A glutamate on a helix of the target, an acyl carrier protein from Streptomyces acidiscabies, makes hydrogen bonds with three consecutive residues of the starting nanobody. Beside it lies a patch of leucines.

Target sequence: GPLPGGGRRTGLLRDLAKEAPAREAAVGALPSEELSEEELRALLHEQTVSVIVSEMKLERAQLDPDRSLLKSGLDSVMAIVIRRRLERLLERKLPANLVWHQQTVTAIVNYLVTSARS

Starting nanobody: QVQLQESGGGLEQAGDSLRLSCAASGLTFDDYLMGWFRQAPGKEREFVAYISWSGDITYYTNSVKGRFTISRDNAKNTVYLQMNSLKPEDTAVYYCARLTNILRRGRAEAYDYWGQGTQVTVSS

Folding the sequences together gives this model.
Amino acid sequence: GPLPGGGRRTGLLRDLAKEAPAREAAVGALPSEELSEEELRALLHEQTVSVIVSEMKLERAQLDPDRSLLKSGLDSVMAIVIRRRLERLLERKLPANLVWHQQTVTAIVNYLVTSARS
Amino acid sequence: QVQLQESGGGLEQAGDSLRLSCAASGLTFDDYLMGWFRQAPGKEREFVAYISWSGDITYYTNSVKGRFTISRDNAKNTVYLQMNSLKPEDTAVYYCARLTNILRRGRAEAYDYWGQGTQVTVSS
Repeated sequence: GPLPGGGRRTGLLRDLAKEAPAREAAVGALPSEELSEEELRALLHEQTVSVIVSEMKLERAQLDPDRSLLKSGLDSVMAIVIRRRLERLLERKLPANLVWHQQTVTAIVNYLVTSARS
Repeated sequence: QVQLQESGGGLEQAGDSLRLSCAASGLTFDDYLMGWFRQAPGKEREFVAYISWSGDITYYTNSVKGRFTISRDNAKNTVYLQMNSLKPEDTAVYYCARLTNILRRGRAEAYDYWGQGTQVTVSS
């Protein structure tokens, strides 16, 4: 059935998803094409940048994807929130120290692409 | 709180064109990917198209490829769906939505905020 319009991530959408997804997800997945690695990388890059600039309160132009996020003011709370948002993006668990270990947008995206394809 | 509002639906003849709009408020629109879905009477909601934050990466379901174009204007927090060469099977309520799960982007469960929908009706 149709999803209710208007608004929030609320229990209503959660309830519909829980009852529909096993069967409708299989049917709903039929129109999707598998992304090439390049397309997936581009999408993950854009989304990772969006999450990072939002959480670190940076402007997109200020973010160099090859520069360490520590130099842009990353702290431990930001790193945890960024990781959790990325986990939701992939519906996969990620290492607790992902952001600290990888340190750059480019390295994080490389990790995510590998994780999503394995 | 994100709110999405579709507009631009209406009654058209086969072969006509129509442009839908989706205005977002309550969140920085340019942080997220956006998609369009549609639901015909008696059918399940189906994916139509999505667009990346930059606008450079788009995907379309096969039945609309070449006829529909998704675009966005981040300064206006608005996503558009240009529908050309309309067919009776395009008749549906069209919904815009915000994508949260890239791997399942063709599935409604990958989207966390939905508009209320706009009706498009295409007669023969």

All structures and effects on binding here are computed predictions, not measurements. Numbering runs sequentially along each chain and follows no antibody scheme.

That glutamate is target Glu46, held by Ser52, Trp53 and Ser54 in the binder's CDR2 loop. Nearby, binder Ile57 rests on target Ala42 and Leu43, and CDR1's Leu33 on target Gln47. In CDR3, Asn101 bonds to target Glu91, while Ile102 and Leu103 cover the leucine patch. The baseline is the best design so far, initially this one.

## Design 1

What does Y59M/N101E, in CDR2 and CDR3, do?

Result: Predicted affinity is essentially unchanged, and the baseline stays. Position 59 only grazes the target with either residue. Glu101 trades a hydrogen bond to target Glu91 for a like-charge approach, yet keeps its packing; the expected repulsion brings no evident net cost.

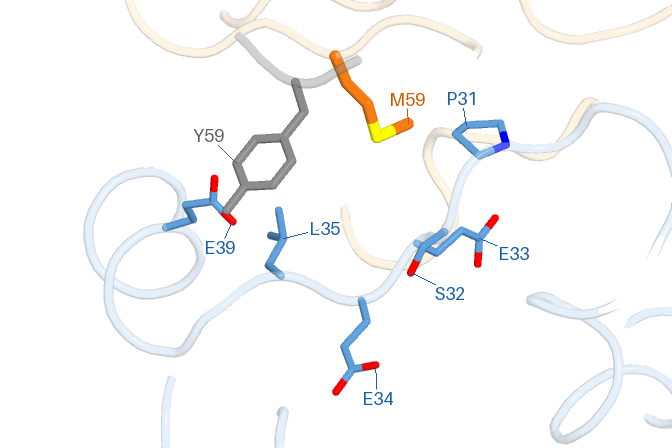
Y59M near target Pro31 to Leu35 and Glu39, with the old side chain gray, the new orange and target residues blue. These views use one predicted model apiece and draw its polar contacts as dashes; the discussion ignores those that don't recur across predictions.

## Design 2

How does L33I/A108P, in CDR1 and CDR3, fare?

Result: Predicted affinity increases greatly, and both edits enter the baseline. Ile33 lies against target Gln47 as leucine did, and position 108 has no lasting contact before or after. The binder shifts, but these contacts do not explain the gain.

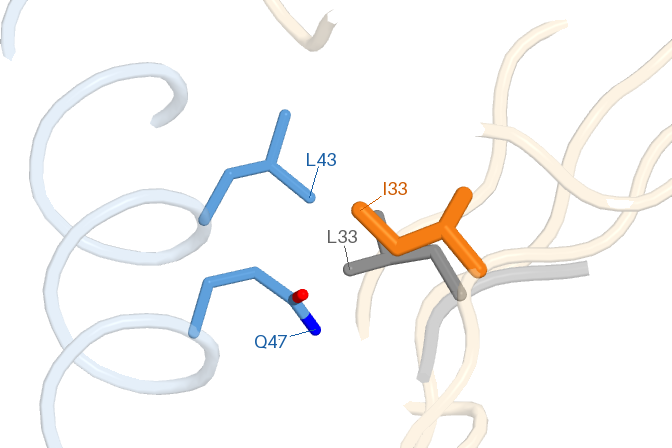
L33I beside target Leu43 and Gln47.

## Design 3

What follows from I33F/R104G?

Result: The pair is predicted to be severely damaging and is dropped. Ile33 had touched target Gln47, and CDR3's Arg104 had formed a salt bridge with target Glu91; now the binder cannot be placed reliably. Aromatic crowding or the lost charge could be responsible.

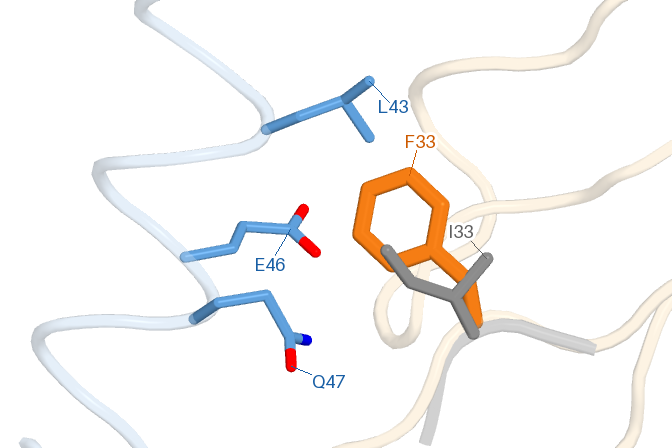
I33F laid onto the earlier pose, near target Leu43, Glu46 and Gln47.

## Design 4

What happens when W53A shrinks a CDR2 side chain?

Result: The edit is predicted to improve binding and is kept. Tryptophan leaned on target Arg60, whereas alanine makes backbone hydrogen bonds to target Glu46 and Gln47. Binder Asp31 also gains a hydrogen bond to target Ser54, suggesting that less bulk lets both loops settle against the helix.

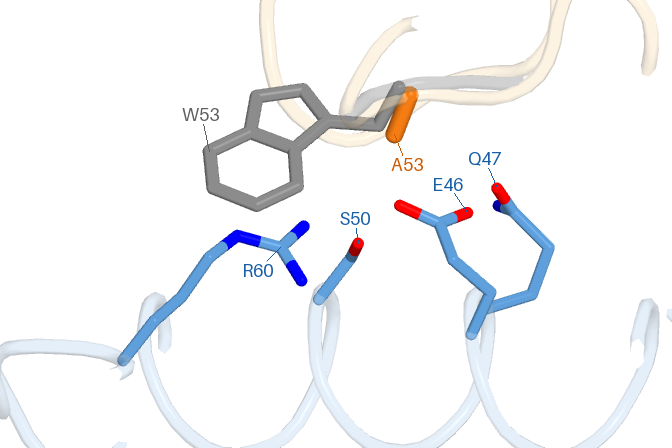
W53A in the new pose, with target Glu46, Gln47, Ser50 and Arg60.

## Design 5

How does I57S/G106K, in CDR2 and CDR3, compare?

Result: Predicted affinity decreases sharply, so the baseline stands. Ser57 hydrogen-bonds to target Glu46 but gives up isoleucine's packing against Ala42 and Leu43, probably a poor exchange. Lys106 finds no steady partner, and binder Ala53 loses its bond to Glu46.

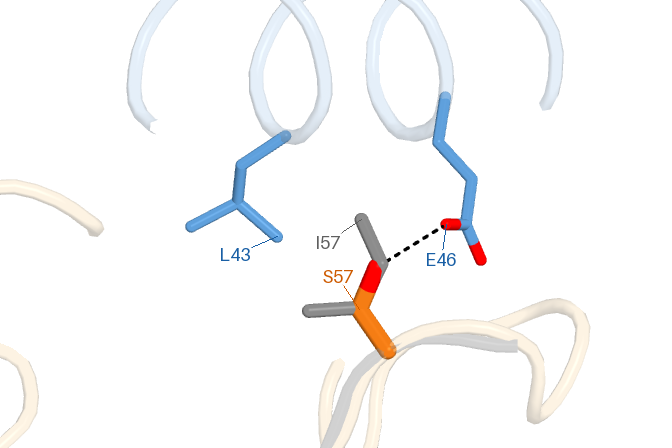
I57S in the new pose, with target Leu43 and Glu46.

## Design 6

What is the effect of L103S/D112Q in CDR3?

Result: It is predicted to destabilize the complex markedly and is discarded. Leu103 covered target Leu90 and Ala116, which the small, polar serine does not. Position 112 has no steady contact either way, so lost hydrophobic packing is the likelier cause.

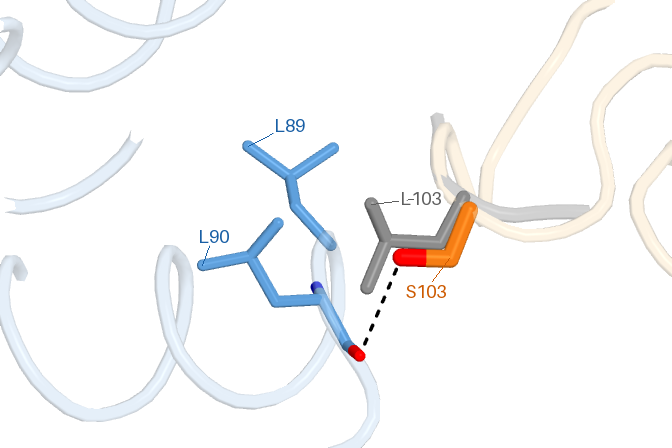
L103S in the new pose, with target Leu89 and Leu90.

## Design 7

What comes of S54V/T100V/I102K/R105K, across CDR2 and CDR3?

Result: The predicted effect is strongly negative, and nothing is kept. No reliable complex emerges. Valine lacks the hydroxyl that binder Ser54 offered target Glu46, and Lys102 puts a charge where isoleucine nestled among target Leu43, Leu44 and Leu89. Both are plausible causes, but neither is isolated.

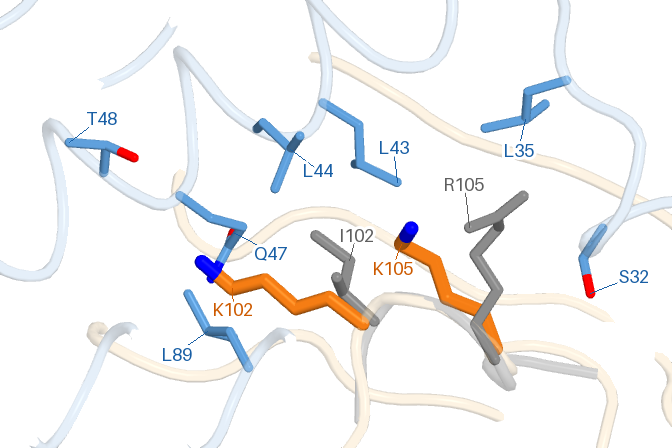
I102K/R105K laid onto the earlier pose, with target residues including Leu35, Leu43, Leu44 and Leu89.

## Design 8

How does T100R/G106T in CDR3 affect the complex?

Result: The pair is predicted to stabilize it and joins the baseline. Thr100 only brushed target Arg88 and Leu89, whereas the longer, positive arginine forms a salt bridge with target Glu91. Thr106 contacts little, so the bridge may explain the gain, although the edits are not separated.

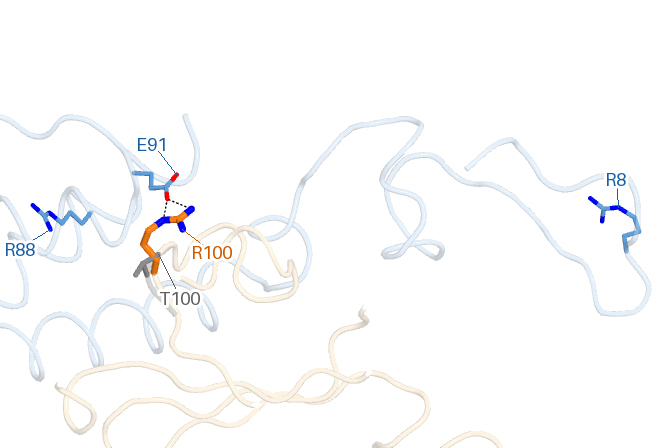
T100R with target Arg8, Arg88 and Glu91.

## Design 9

What does T106L change?

Result: The edit is predicted to be tolerated, without gain, and Thr106 stays. Threonine skimmed target Glu34; leucine rests on target Glu33, which also gains a salt bridge from binder Arg107. These extra contacts apparently add little.

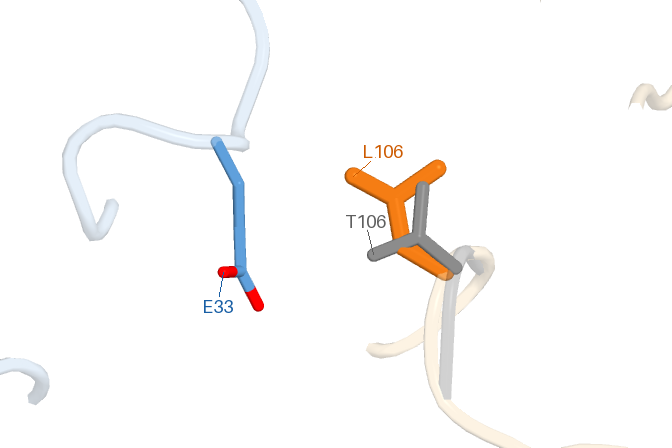
T106L in the new pose, with target Glu33.

## Design 10

What if A53W restores the CDR2 tryptophan?

Result: Predicted affinity decreases, and alanine remains. The ring lies against target Glu46, Ser50 and Arg60, but the backbone bond to Gln47 disappears, and binder Asp31 moves its hydrogen bond from target Ser54 to Ser50. Bulk again seems to disturb the seating.

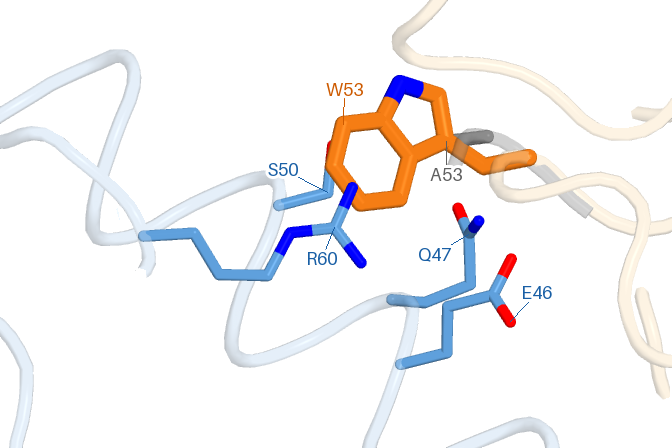
A53W among target Glu46, Gln47, Ser50 and Arg60.

## Design 11

How does I33N/N101Q/R105F/T106N perform?

Result: It is predicted to impair binding severely and is set aside. Asn33 replaces packing against target Leu43 and Gln47 with a hydrogen bond to Gln47, and position 105 leaves target Leu35 for Leu43. Gln101 and Asn106 bond to the target backbone, while binder Asp31 loses hydrogen bonds. The new polar contacts apparently cannot offset the losses.

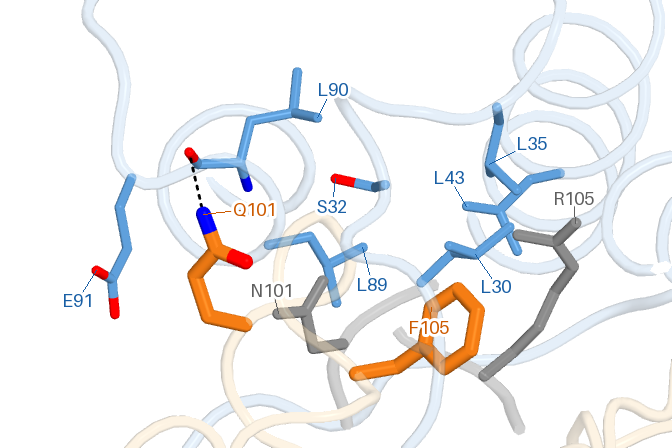
N101Q/R105F with target residues including Leu35, Leu43, Leu90 and Glu91.

## Design 12

What does S52R do in CDR2?

Result: Predicted affinity decreases steeply, so serine stays. Ser52 sat lightly against target Leu43, Glu46 and Gln47, and with arginine no dependable arrangement is found. Despite the nearby negative charge, there is probably too little room.

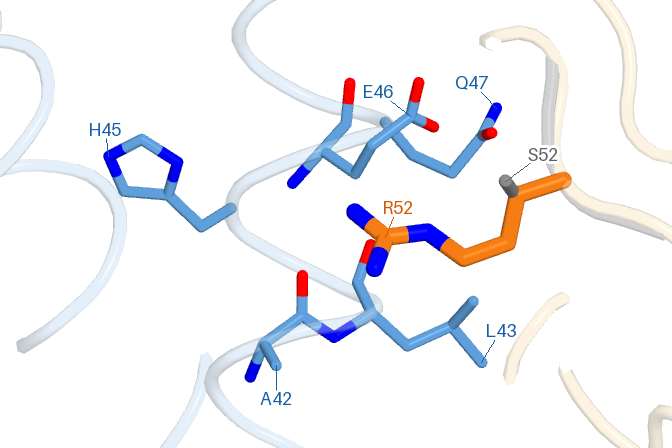
S52R laid onto the earlier pose, near target Ala42, Leu43, His45, Glu46 and Gln47.

## Design 13

What happens when I33V/A53G trims two side chains?

Result: The predicted effect is negative, and the baseline holds. Valine scarcely reaches target Leu43 and Gln47, where isoleucine packed, and glycine keeps the backbone bond to target Glu46 but not Gln47. Binder Asp31 also loses target Ser54 and Arg85. Either edit may loosen the fit.

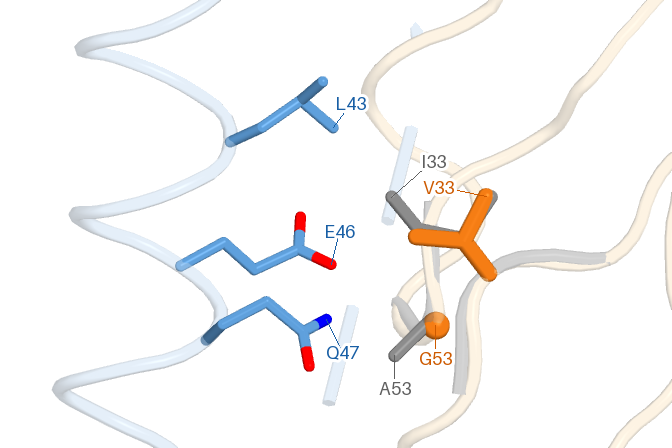
I33V/A53G in the new pose, with target Leu43, Glu46 and Gln47.

## Design 14

Where does I33P/R105N lead?

Result: The pair is predicted to be highly damaging and is not retained. Proline keeps contact with target Gln47 but loses Leu43, and the shorter Asn105 gives up arginine's packing against target Leu35. Reduced leucine coverage is a plausible explanation.

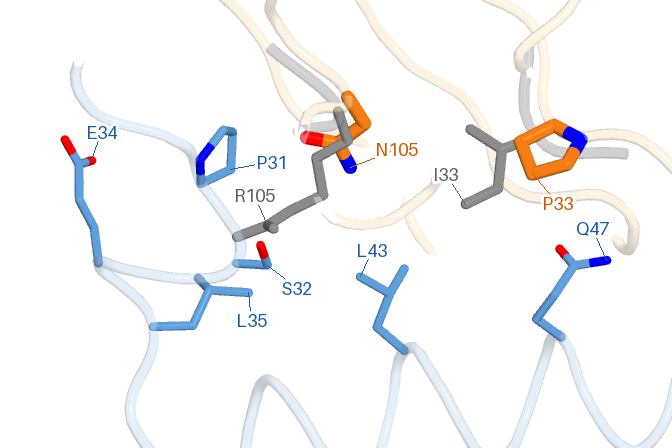
I33P/R105N with target residues including Pro31, Leu35, Leu43 and Gln47.

## Design 15

How does F29I/D30S/D56G/A110G, spanning all three CDRs, fare?

Result: The set is predicted to be advantageous and becomes the baseline. Positions 29, 30 and 110 have no lasting target contact before or after, and Gly56 newly grazes target Glu46. Removing aspartates might ease repulsion from this acidic area, but direct contacts leave the gain unexplained.

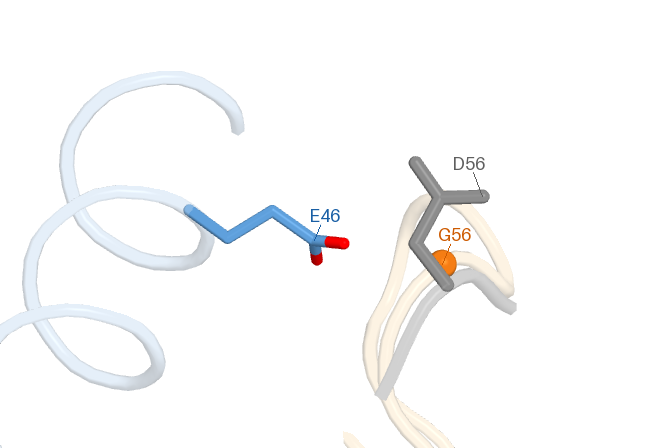
D56G near target Glu46.

## Design 16

What is the effect of A53T in CDR2?

Result: It is predicted to impair binding, and alanine is retained. In this baseline, Ala53 lightly touches target Glu46, Gln47 and Ser50; threonine hydrogen-bonds to Glu46, Ser50 and Arg60. Those bonds may not repay the cost of fitting a branched side chain and stripping away its water.

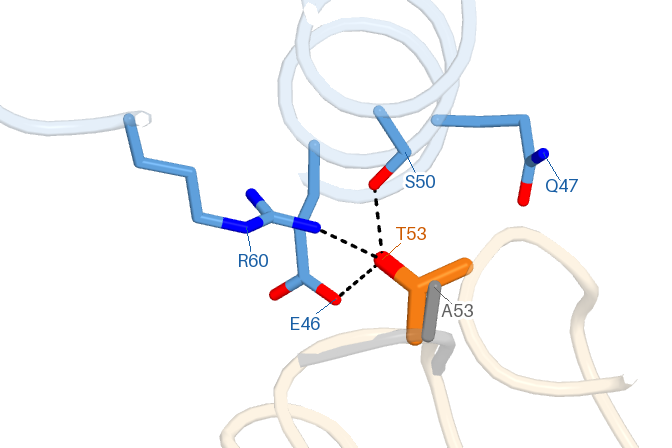
A53T in the new pose, with target Glu46, Gln47, Ser50 and Arg60.

## Design 17

How does I57W/L103T compare?

Result: Predicted affinity decreases greatly, and neither edit is kept. Trp57 covers target Ala42 and Leu43 as isoleucine did, but Thr103 loses leucine's packing against target Leu90 and Ala116. Together with design 6, this points toward position 103, without clearing the tryptophan.

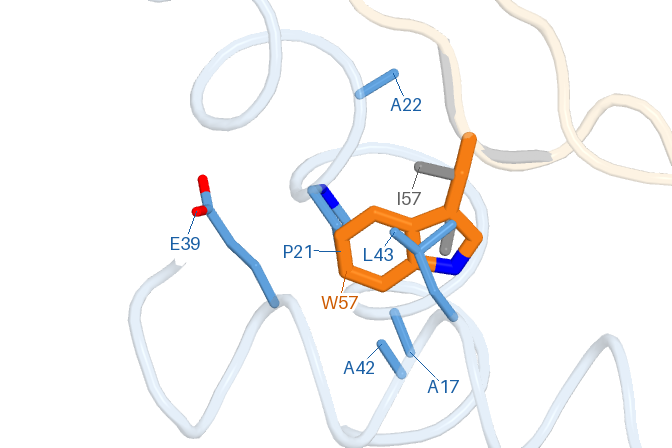
I57W in the new pose, with target residues including Glu39, Ala42 and Leu43.

## Design 18

What follows from Y32S/S52A, in CDR1 and CDR2?

Result: The pair is predicted to destabilize the complex and is dropped. Ala52 touches target Glu46 but lacks serine's hydrogen bond, while Ser32 loses tyrosine's slight contact with target Arg85. The missing bond may matter more.

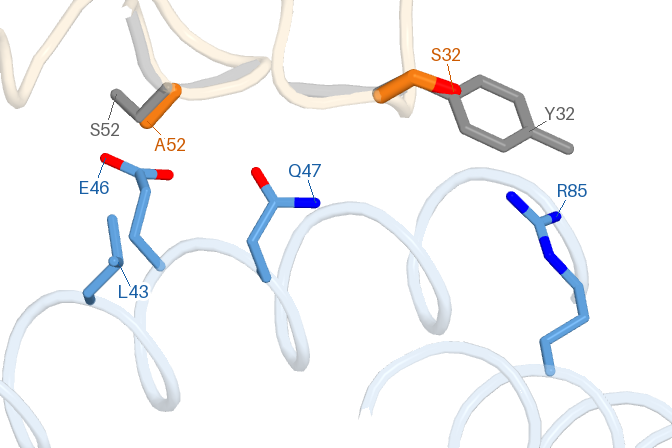
Y32S/S52A with target Leu43, Glu46, Gln47 and Arg85.

## The nanobody and its site

Design 15 is the overall best, with predicted affinity far above the start. It carries F29I/D30S/L33I/W53A/D56G/T100R/G106T/A108P/A110G.

Final sequence: QVQLQESGGGLEQAGDSLRLSCAASGLTISDYIMGWFRQAPGKEREFVAYISASGGITYYTNSVKGRFTISRDNAKNTVYLQMNSLKPEDTAVYYCARLRNILRRTRPEGYDYWGQGTQVTVSS

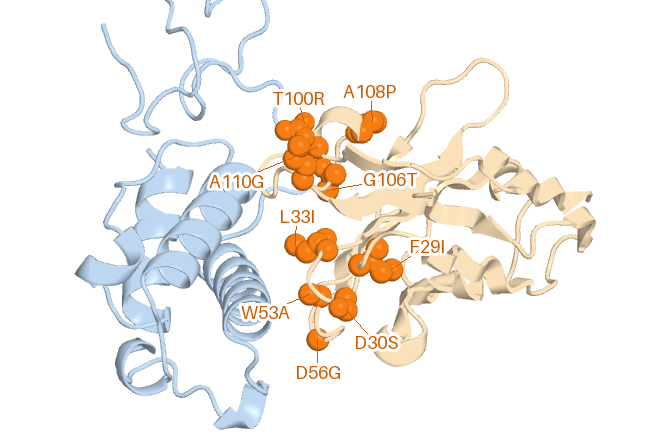
The final complex, with the target pale blue, the binder pale orange and side chains that differ from the start as orange spheres.

The predictions favor aliphatic side chains over the target's leucines: binder Ile33 on Leu43 and Gln47, Ile57 on Ala42 and Leu43, Ile102 on Leu43, Leu44 and Leu89, and Leu103 on Leu90 and Ala116. Binder Arg105 adds packing against target Leu35.

Around this core, they favor matched polar groups. Binder Ser52 and Ser54 hydrogen-bond to target Glu46, binder Arg100 and Asn101 meet target Glu91, and binder Asp31 reaches target Gln47, Ser54 and Arg85. Binder Asp112 pairs with target Arg88.

Single edits argue most clearly for alanine at binder position 53, over tryptophan or threonine, and against arginine at 52. Combined edits suggest avoiding polar replacements at 57, 102 and 103, and departures from isoleucine at 33. The predictions favor small residues beside the Glu46 helix and intact hydrophobic packing over simply adding hydrogen bonds.